# A nanobody against a response regulator

An arginine stands on a strand in this target's binding site, a positive charge beside a run of hydrophobic side chains. The target is a bacterial response regulator transcription factor from the Terrabacteria group, possibly just one domain of it.

Target sequence: MKLAAVVADLMMYSRIEAVASAAGAGLVRVDTPAELPPPGELDLVLIDWSARHPDWAKAIRGWLGSNTSARVIMFGQHTDLVAHREARAAGLGPMVARSKLISDLARLID

Starting nanobody: QVQLQESGGGLVQPGGSLRLSCAASGTTDDILRMGWYRQAPGKERELVASITYAGLTNYAESVEGRFTISRDNVKNTLYLQMNSLKPEDTAMYYCRDLTWNSWGQGTQVTVSS

The predicted pose of the binder on its target:
């Protein structure tokens, strides 16, 4: 299992890293979606949508490209209605709560 | 936990059409991407088409122009409209939740004269 995390928050990254390490999964951290490795090299991408920049939606869509099996999960604060609406308007779909991501992460990796 | 159930497979002549459906149940609110996969006898399972929550679609080259993926986010149902079917399309077709990694049990499509 090869993961990437688009996460600037070090506490959040540390939690992701701990779960990935325990599962024996590879993990790379990048600051922006434009820095992601090619889709064929990854199984799962975790994106902190709360850190988004206006060009992230296009970058994420471009990274997904055609015909990839890589999974993408965007997360943020569940009460952030603007973030939810912007994710949907960008064509990326729903954003999950940070707490739900963390509670489910081991299952998602394993 | 997401549960997926495919339907709509069957036997069809070359040039015919079928429409596959995949009903998703359980905790479906957070499914970003869904896809159709197929596995022909003696081959590995391959991605046929995928669609995001907002309708961004991708297709395998072998089916582009003939197959159309769509989803109904209210009914939590994924569809695959398969036109101009060829014997090479014969396979077990699987629905997949590409966010939480759930799979259906599959529906058989057989294209034979």
């Amino acid at each position: 299992m090869k993961l990437a995390a688009v996460v600037a928050d070090l506490m959040m990254y540390s939690r992701i890293e701990a779960v990935a390490s325990a599962a024996g999964a590879g993990l790379v951290r990048v600051d922006t979606p434009a820095e992601l490795p090619p889709p064929g090299e990854l199984d799962l991408v975790l994106i902190d949508w709360s850190a988004r920049h206006p060009d992230w939606a296009k970058a994420i869509r471009g990274w997904l490209g055609s015909n990839t099996s890589a999974r993408v999960i965007m997360f943020g604060q569940h009460t952030d209605l603007v973030a939810h609406r912007e994710a949907r308007a960008a064509g990326l779909g729903p954003m999950v709560a940070r707490s739900k991501l963390i509670s489910d992460l081991a299952r998602l990796i394993d | 936990q997401v549960q997926l159930q495919e339907s709509g497979g069957g036997l069809v002549q070359p040039g015919g059409s079928l429409r596959l459906s995949c009903a998703a149940s359980g905790t479906t609110d957070d499914i970003l991407r869904m896809g159709w996969y197929r596995q022909a006898p003696g081959k590995e399972r391959e991605l046929v088409a995928s669609i995001t929550y907002a309708g961004l679609t991708n297709y395998a080259e072998s089916v582009e122009g003939r197959f159309t993926i769509s989803r109904d986010n209210v009914k939590n149902t994924l569809y695959l409209q398969m036109n101009s079917l060829k014997p090479e399309d014969t396979a077990m077709y699987y629905c997949r939740d590409l966010t939480w990694n759930s799979w259906g049990q599959g529906t058989q499509v057989t294209v034979s004269s």

Every structure and every verdict on binding here comes from computation, with nothing measured. Numbering runs sequentially along each chain, without an antibody scheme. Each step changes the nanobody and is compared with the incumbent, the best design so far.

## CDR3 and the target's strand

Does the nanobody need Arg96, which sits near the like charge of the target's Arg71? With p.Arg96Gly, it is less likely to bind, by the model. No reliable pose emerges, so the side chain may offer something that outweighs the repulsion.

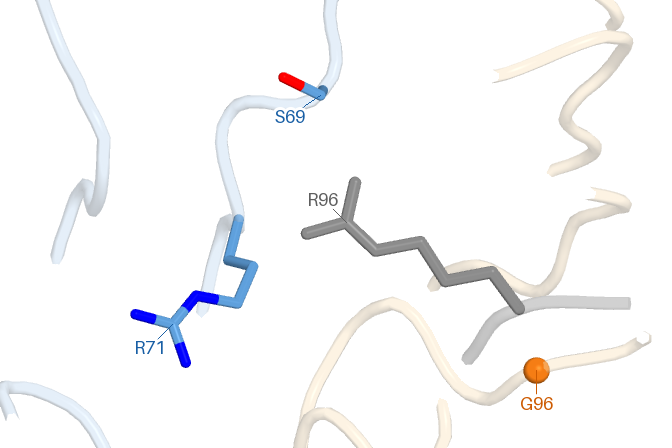
The p.Arg96Gly substitution near the target's Ser69 and Arg71, with the old side chain gray, the new one orange and target residues blue. Here and below, any dashes link polar atoms that lie close in one sampled model; the discussion ignores those that don't recur across predictions.

What if p.Arg96Glu gives the target's Arg71 an opposite charge as its neighbor? The calculation disfavors this too, and the placement is again uncertain. Arginine's reach or hydrogen bonding may count for more than simple charge matching.

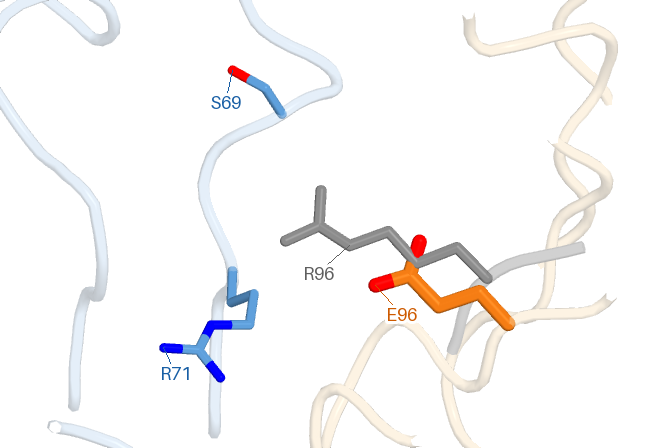
The p.Arg96Glu substitution beside the target's Ser69 and Arg71.

Can p.Thr99Asp put an acid where threonine rests against the target's Ile73? It is predicted to be deleterious, with no dependable pose. A carboxylate is plausibly a poor partner for that hydrophobic side chain.

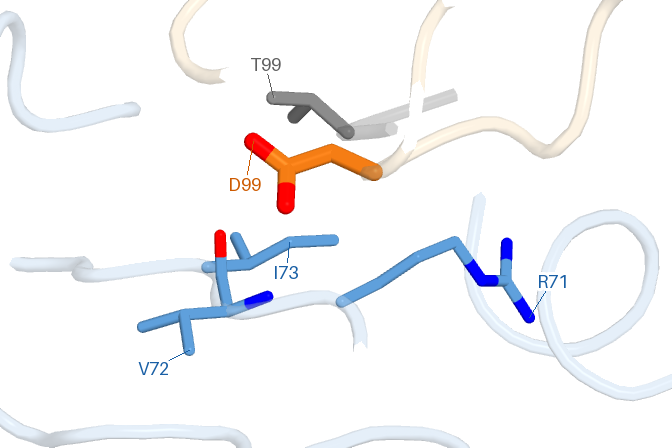
The p.Thr99Asp variant laid onto the earlier design's pose, with the target's Arg71, Val72 and Ile73.

## Around CDR1 and CDR2

Arg33 touches the target's Leu64 and hydrogen-bonds to its backbone at Thr68 and Ala70. Can p.Arg33Gln do the same job? By the model, the variant is less likely to bind and has no settled position. Glutamine can donate hydrogen bonds but may lack the reach.

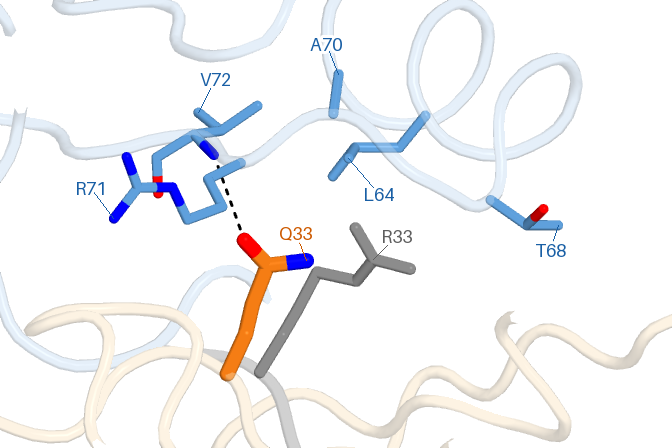
The p.Arg33Gln substitution among the target's Leu64, Thr68, Ala70, Arg71 and Val72.

Ala54 lies against the target's Gly91, while Tyr59 only grazes its Asn67. What comes of p.Ala54Val with p.Tyr59Ile? The pair is disfavored by the calculation, which cannot place it reliably. Valine might crowd the target's loop, but either substitution could be responsible.

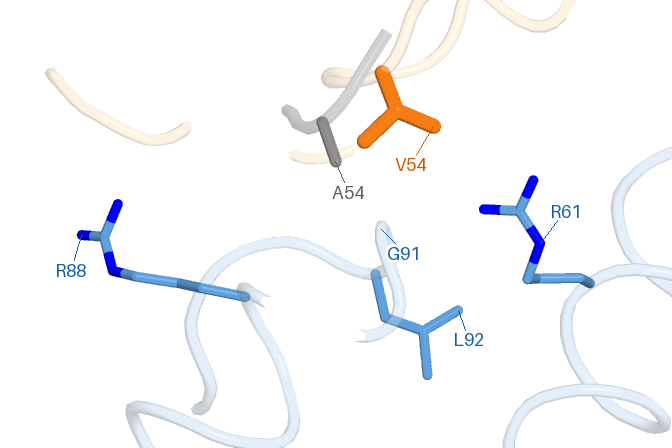
The p.Ala54Val substitution near the target's Arg61, Arg88, Gly91 and Leu92.

## The target's loops and nearby surface

How does p.Leu98Met fare, where CDR3's leucine leans on the target's Ser69? It is predicted to be beneficial and joins the incumbent. Methionine keeps that contact, and the nanobody's Leu47 gains a backbone hydrogen bond to the target's Asn67. A flexible, unbranched chain may let this loop sit more comfortably.

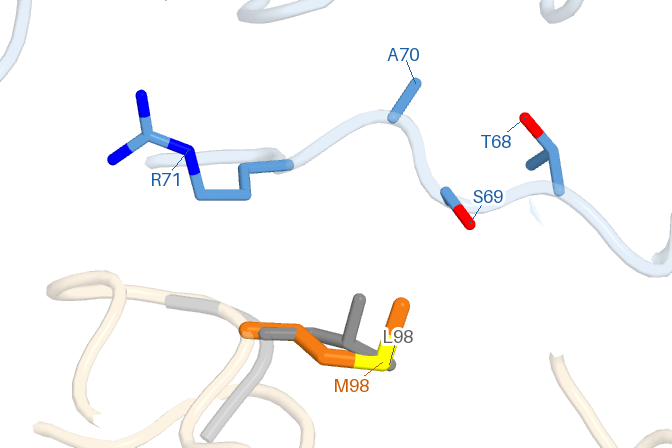
The p.Leu98Met substitution beside the target's Thr68, Ser69, Ala70 and Arg71.

Asp30 touches the target's hydrophobic Val96, so what does p.Asp30Leu do? The design is far less likely to bind, by the model, and loses any trustworthy pose. The target's Lys100 is nearby, which suggests that the negative charge matters.

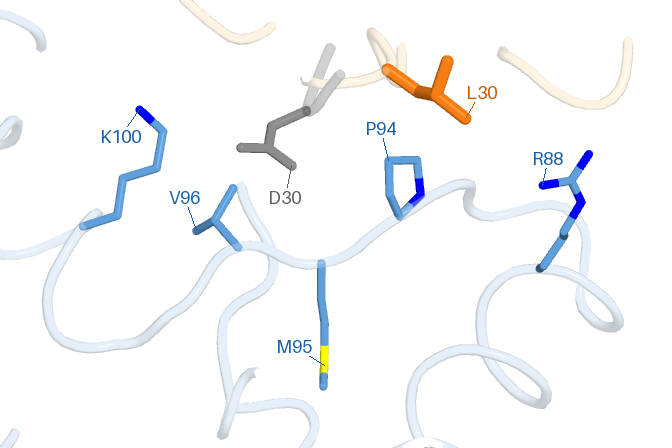
The p.Asp30Leu substitution with the target's Arg88, Pro94, Met95, Val96 and Lys100.

Leu32 meets the target's Val72, Leu92 and Gly93, and Ala54 meets its Gly91. What happens under p.Leu32Phe with p.Ala54Gly? The calculation strongly favors the pair, and both are carried forward.

Phenylalanine retains leucine's partners and reaches the target's Leu64 and Met74, while glycine just brushes its Gly91 and Leu92. The nanobody's Thr52 hydrogen-bonds to the backbone of that Gly91, and its Leu56 meets the target's Leu64, though its Leu47 leaves the target's Thr68. The ring probably fills a hydrophobic hollow and glycine may ease CDR2's approach, but their contributions cannot be separated.

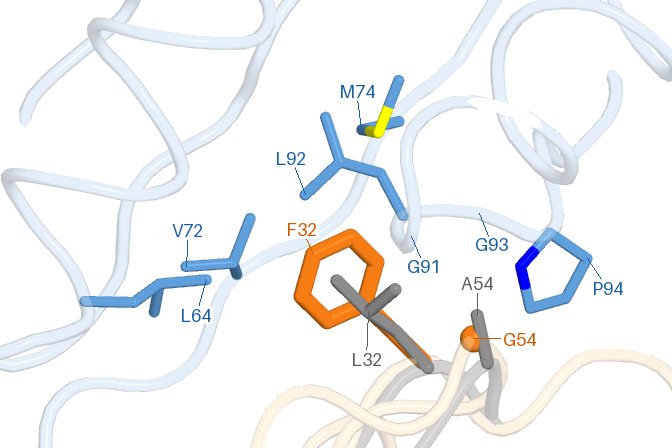
The p.Leu32Phe and p.Ala54Gly substitutions with the target's Leu64, Val72, Met74 and Gly91 through Pro94.

Would a ring suit the next position, through p.Arg33Phe? Arginine now touches the target's Leu64 and Thr68 and still bonds to its backbone at Thr68 and Ala70. The change is predicted to be severely deleterious, with no credible pose. A likely factor is that phenylalanine's side chain cannot donate those hydrogen bonds.

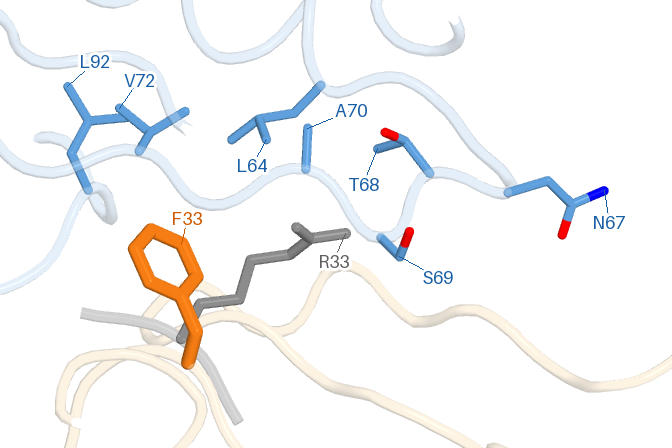
The p.Arg33Phe substitution near the target's Leu64, Asn67 through Ala70, Val72 and Leu92.

Can the short amide of p.Arg33Asn take over the same contacts? This variant is much less likely to bind, by the model. Asparagine keeps the backbone bonds but gives up the target's Leu64, and the pose shifts. The nanobody's Ser50, Thr52 and Asn58 engage the target's Thr68, while its Phe32 loses the target's Met74 and Gly93, and its Tyr37 loses a hydrogen bond to the target's Ser69. The position seems to need length as well as hydrogen-bond donors.

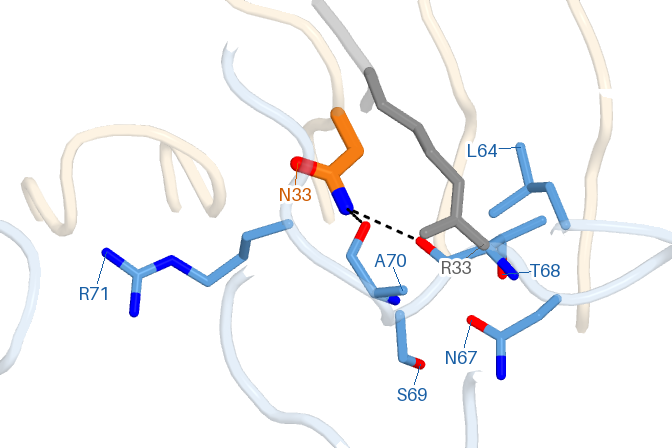
The p.Arg33Asn substitution near the target's Leu64 and Asn67 through Arg71.

## The rim of the interface

Does p.Ile31Val matter, when isoleucine only skims the target's Pro94? The calculation favors it, and valine enters the incumbent. Its own contact is just as faint, but the nanobody's Thr99 gains a hydrogen bond to the backbone of the target's Val72, and its Trp100 reaches the target's Ile73. The effect looks indirect, perhaps through the way CDR1 settles.

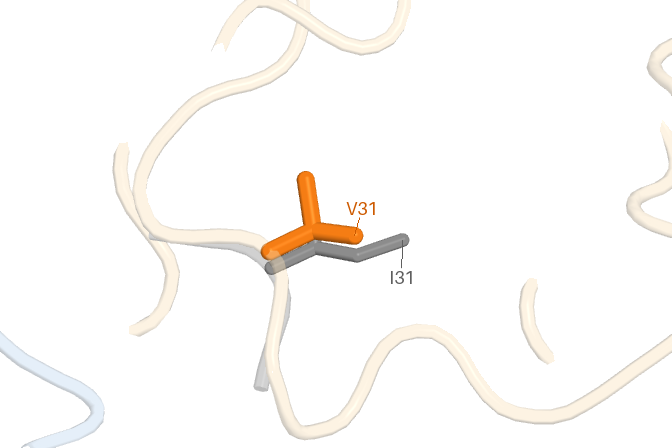
The p.Ile31Val substitution, with no target residue close enough to draw.

Asn101 rests against the target's Arg71, so what does a charge from p.Asn101Asp bring? It is predicted to be neutral, and the incumbent stands. Aspartate keeps the contact without forming a salt bridge. The nanobody's Asn58 loses touch with the target's Asn67, and its Thr99 loses a backbone hydrogen bond to the target's Arg71, which may offset any attraction.

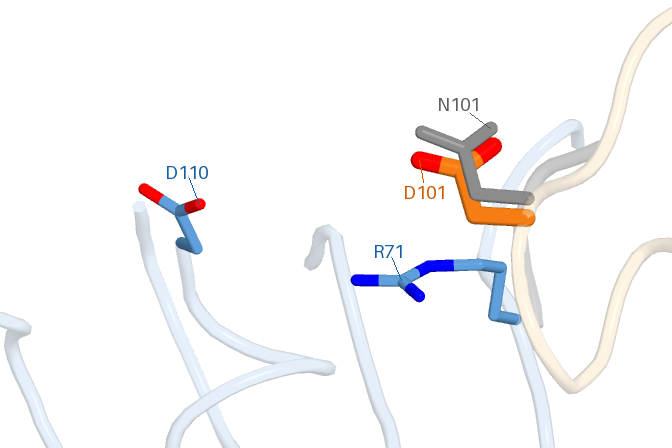
The p.Asn101Asp substitution near the target's Arg71 and Asp110.

And p.Val31Leu, where valine grazes the target's Pro94? The model makes this variant less likely to bind. Leucine is equally peripheral, but the nanobody's Asp30 trades the salt bridge it now has with the target's Lys100 for contact with the target's Val96. The nanobody's Thr99 also loses its backbone bond to the target's Arg71, though its Asn58 gains one to the target's Leu64 backbone. The larger residue may nudge CDR1 out of place.

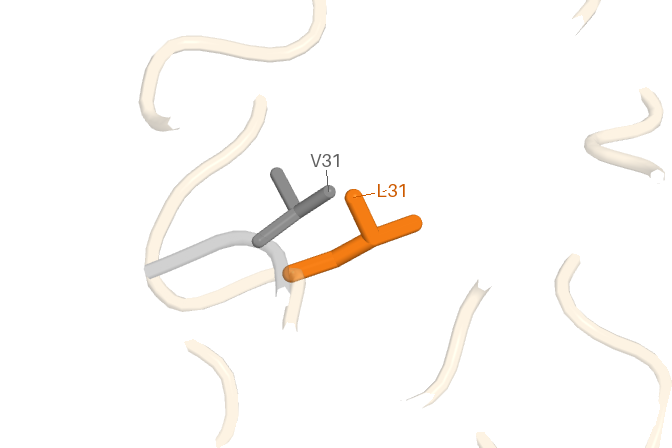
The p.Val31Leu substitution, with no target residue near enough to show.

Tyr53 spans the target's Arg88, Gly93 and Pro94. How does p.Tyr53Asn compare? It is disfavored by the calculation. Of those partners asparagine keeps only Pro94, while the nanobody's Asp30 picks up the target's Val96. A small amide probably cannot cover what the broad ring does.

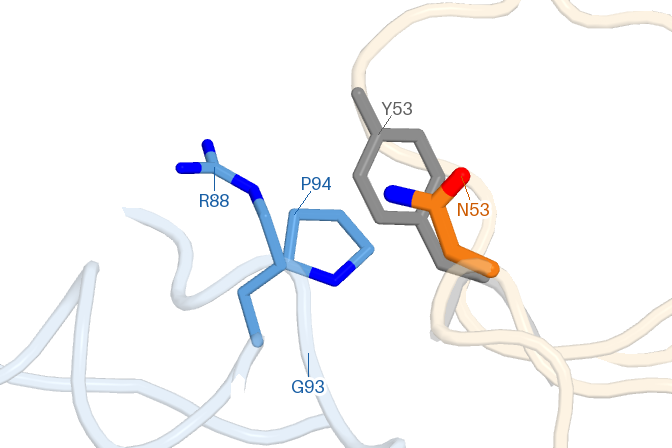
The p.Tyr53Asn substitution against the target's Arg88, Gly93 and Pro94.

What does p.Asp30Glu do to the salt bridge with the target's Lys100? The predicted effect is neutral, so aspartate stays. Glutamate preserves the bridge and also touches the target's Val96. Given the leucine result, charge appears to matter more than length.

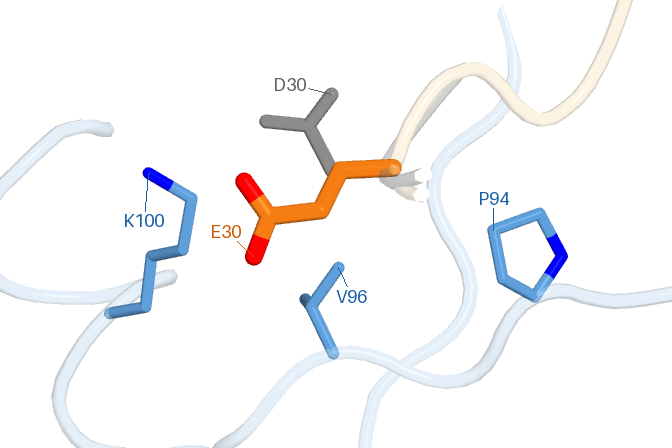
The p.Asp30Glu substitution with the target's Pro94, Val96 and Lys100.

How do p.Tyr53Asn and p.Asn101Asp behave together, one at the target's Arg88, Gly93 and Pro94, the other at its Arg71? The combination is predicted to be deleterious. Asn53 holds only the target's Pro94, and Asp101 stays on its Arg71. The nanobody's Asp30 gains the target's Val96, but its Asn58, Arg96 and Thr99 lose interactions with the target's Asn67, Arg71 and Val72, respectively. The single substitutions point to the missing ring as the main cost.

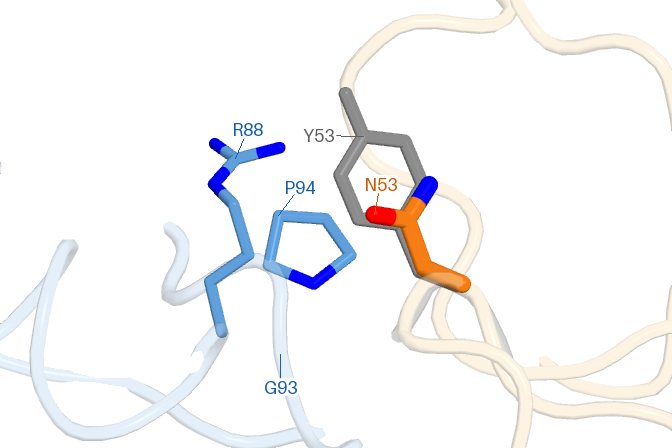
The p.Tyr53Asn substitution of this pair, with the target's Arg88, Gly93 and Pro94.

What about p.Val31Leu with p.Tyr53Asn, replacing the valine that skims the target's Pro94 and the ring across its Arg88, Gly93 and Pro94? The calculation heavily disfavors them. Leu31 remains peripheral, and Asn53 merely hydrogen-bonds to the target's Gly93 backbone. The nanobody's Leu47 and Asn58 gain contacts, but its Phe32 loses the target's Met74, and its Thr52 and Thr99 lose hydrogen bonds to the target's Gly91 and Arg71. Each substitution is disfavored alone, and their costs seem to accumulate.

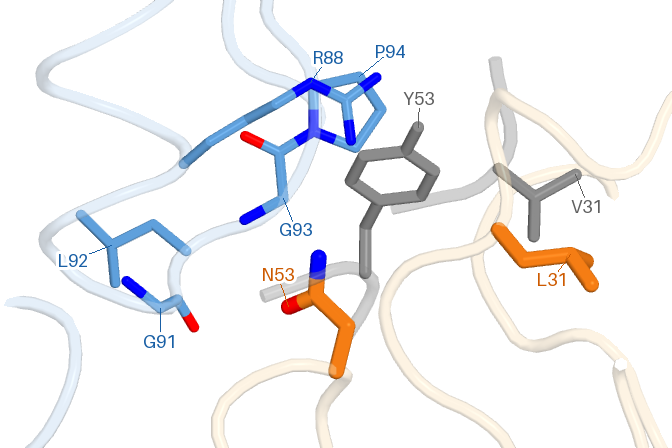
The p.Tyr53Asn and p.Val31Leu substitutions with the target's Arg88 and Gly91 through Pro94.

## What the target asks of a binder

The best design carries p.Ile31Val, p.Leu32Phe, p.Ala54Gly and p.Leu98Met. By the model, it is far more likely to bind than the starting nanobody, and its interface is predicted with confidence.

Final nanobody: QVQLQESGGGLVQPGGSLRLSCAASGTTDDVFRMGWYRQAPGKERELVASITYGGLTNYAESVEGRFTISRDNVKNTLYLQMNSLKPEDTAMYYCRDMTWNSWGQGTQVTVSS

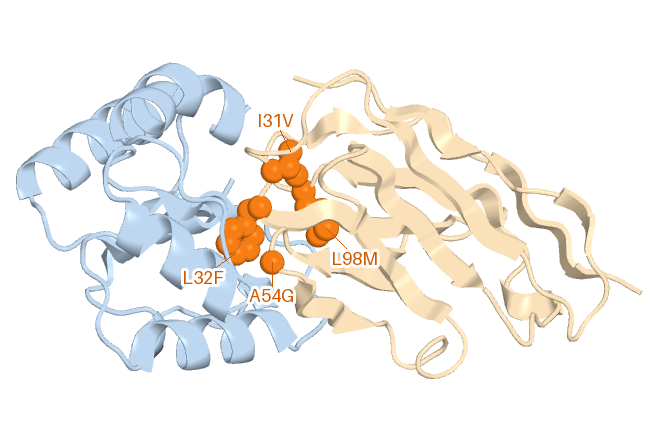
The final complex, with the target pale blue, the nanobody pale orange and side chains that differ from the start as orange spheres.

The predictions favor Phe32 in the target's hydrophobic patch around Leu64, Val72, Met74 and Leu92, accompanied by Gly54, although the two appear only as a pair. They favor the long Arg33 reaching the target's loop backbone, the broad Tyr53 over its Arg88 and Pro94, and either acid at binder position 30 facing its Lys100. Among the residues tried, valine suits binder position 31 best, and methionine position 98.

In CDR3, the predictions favor keeping Arg96, which in the final model hydrogen-bonds to the target's Ser69 backbone, and Thr99 along the target's strand. The nanobody's Trp100 lies against the target's Ile73, Lys100, Asp104, Arg107 and Leu108, though no step tests it.

They argue against leucine at binder positions 30 and 31, against shortening Arg33 or making it aromatic, and against shrinking Tyr53. Acids near the target's Arg71 bring no predicted gain: they are disfavored at binder positions 96 and 99 and neutral at 101.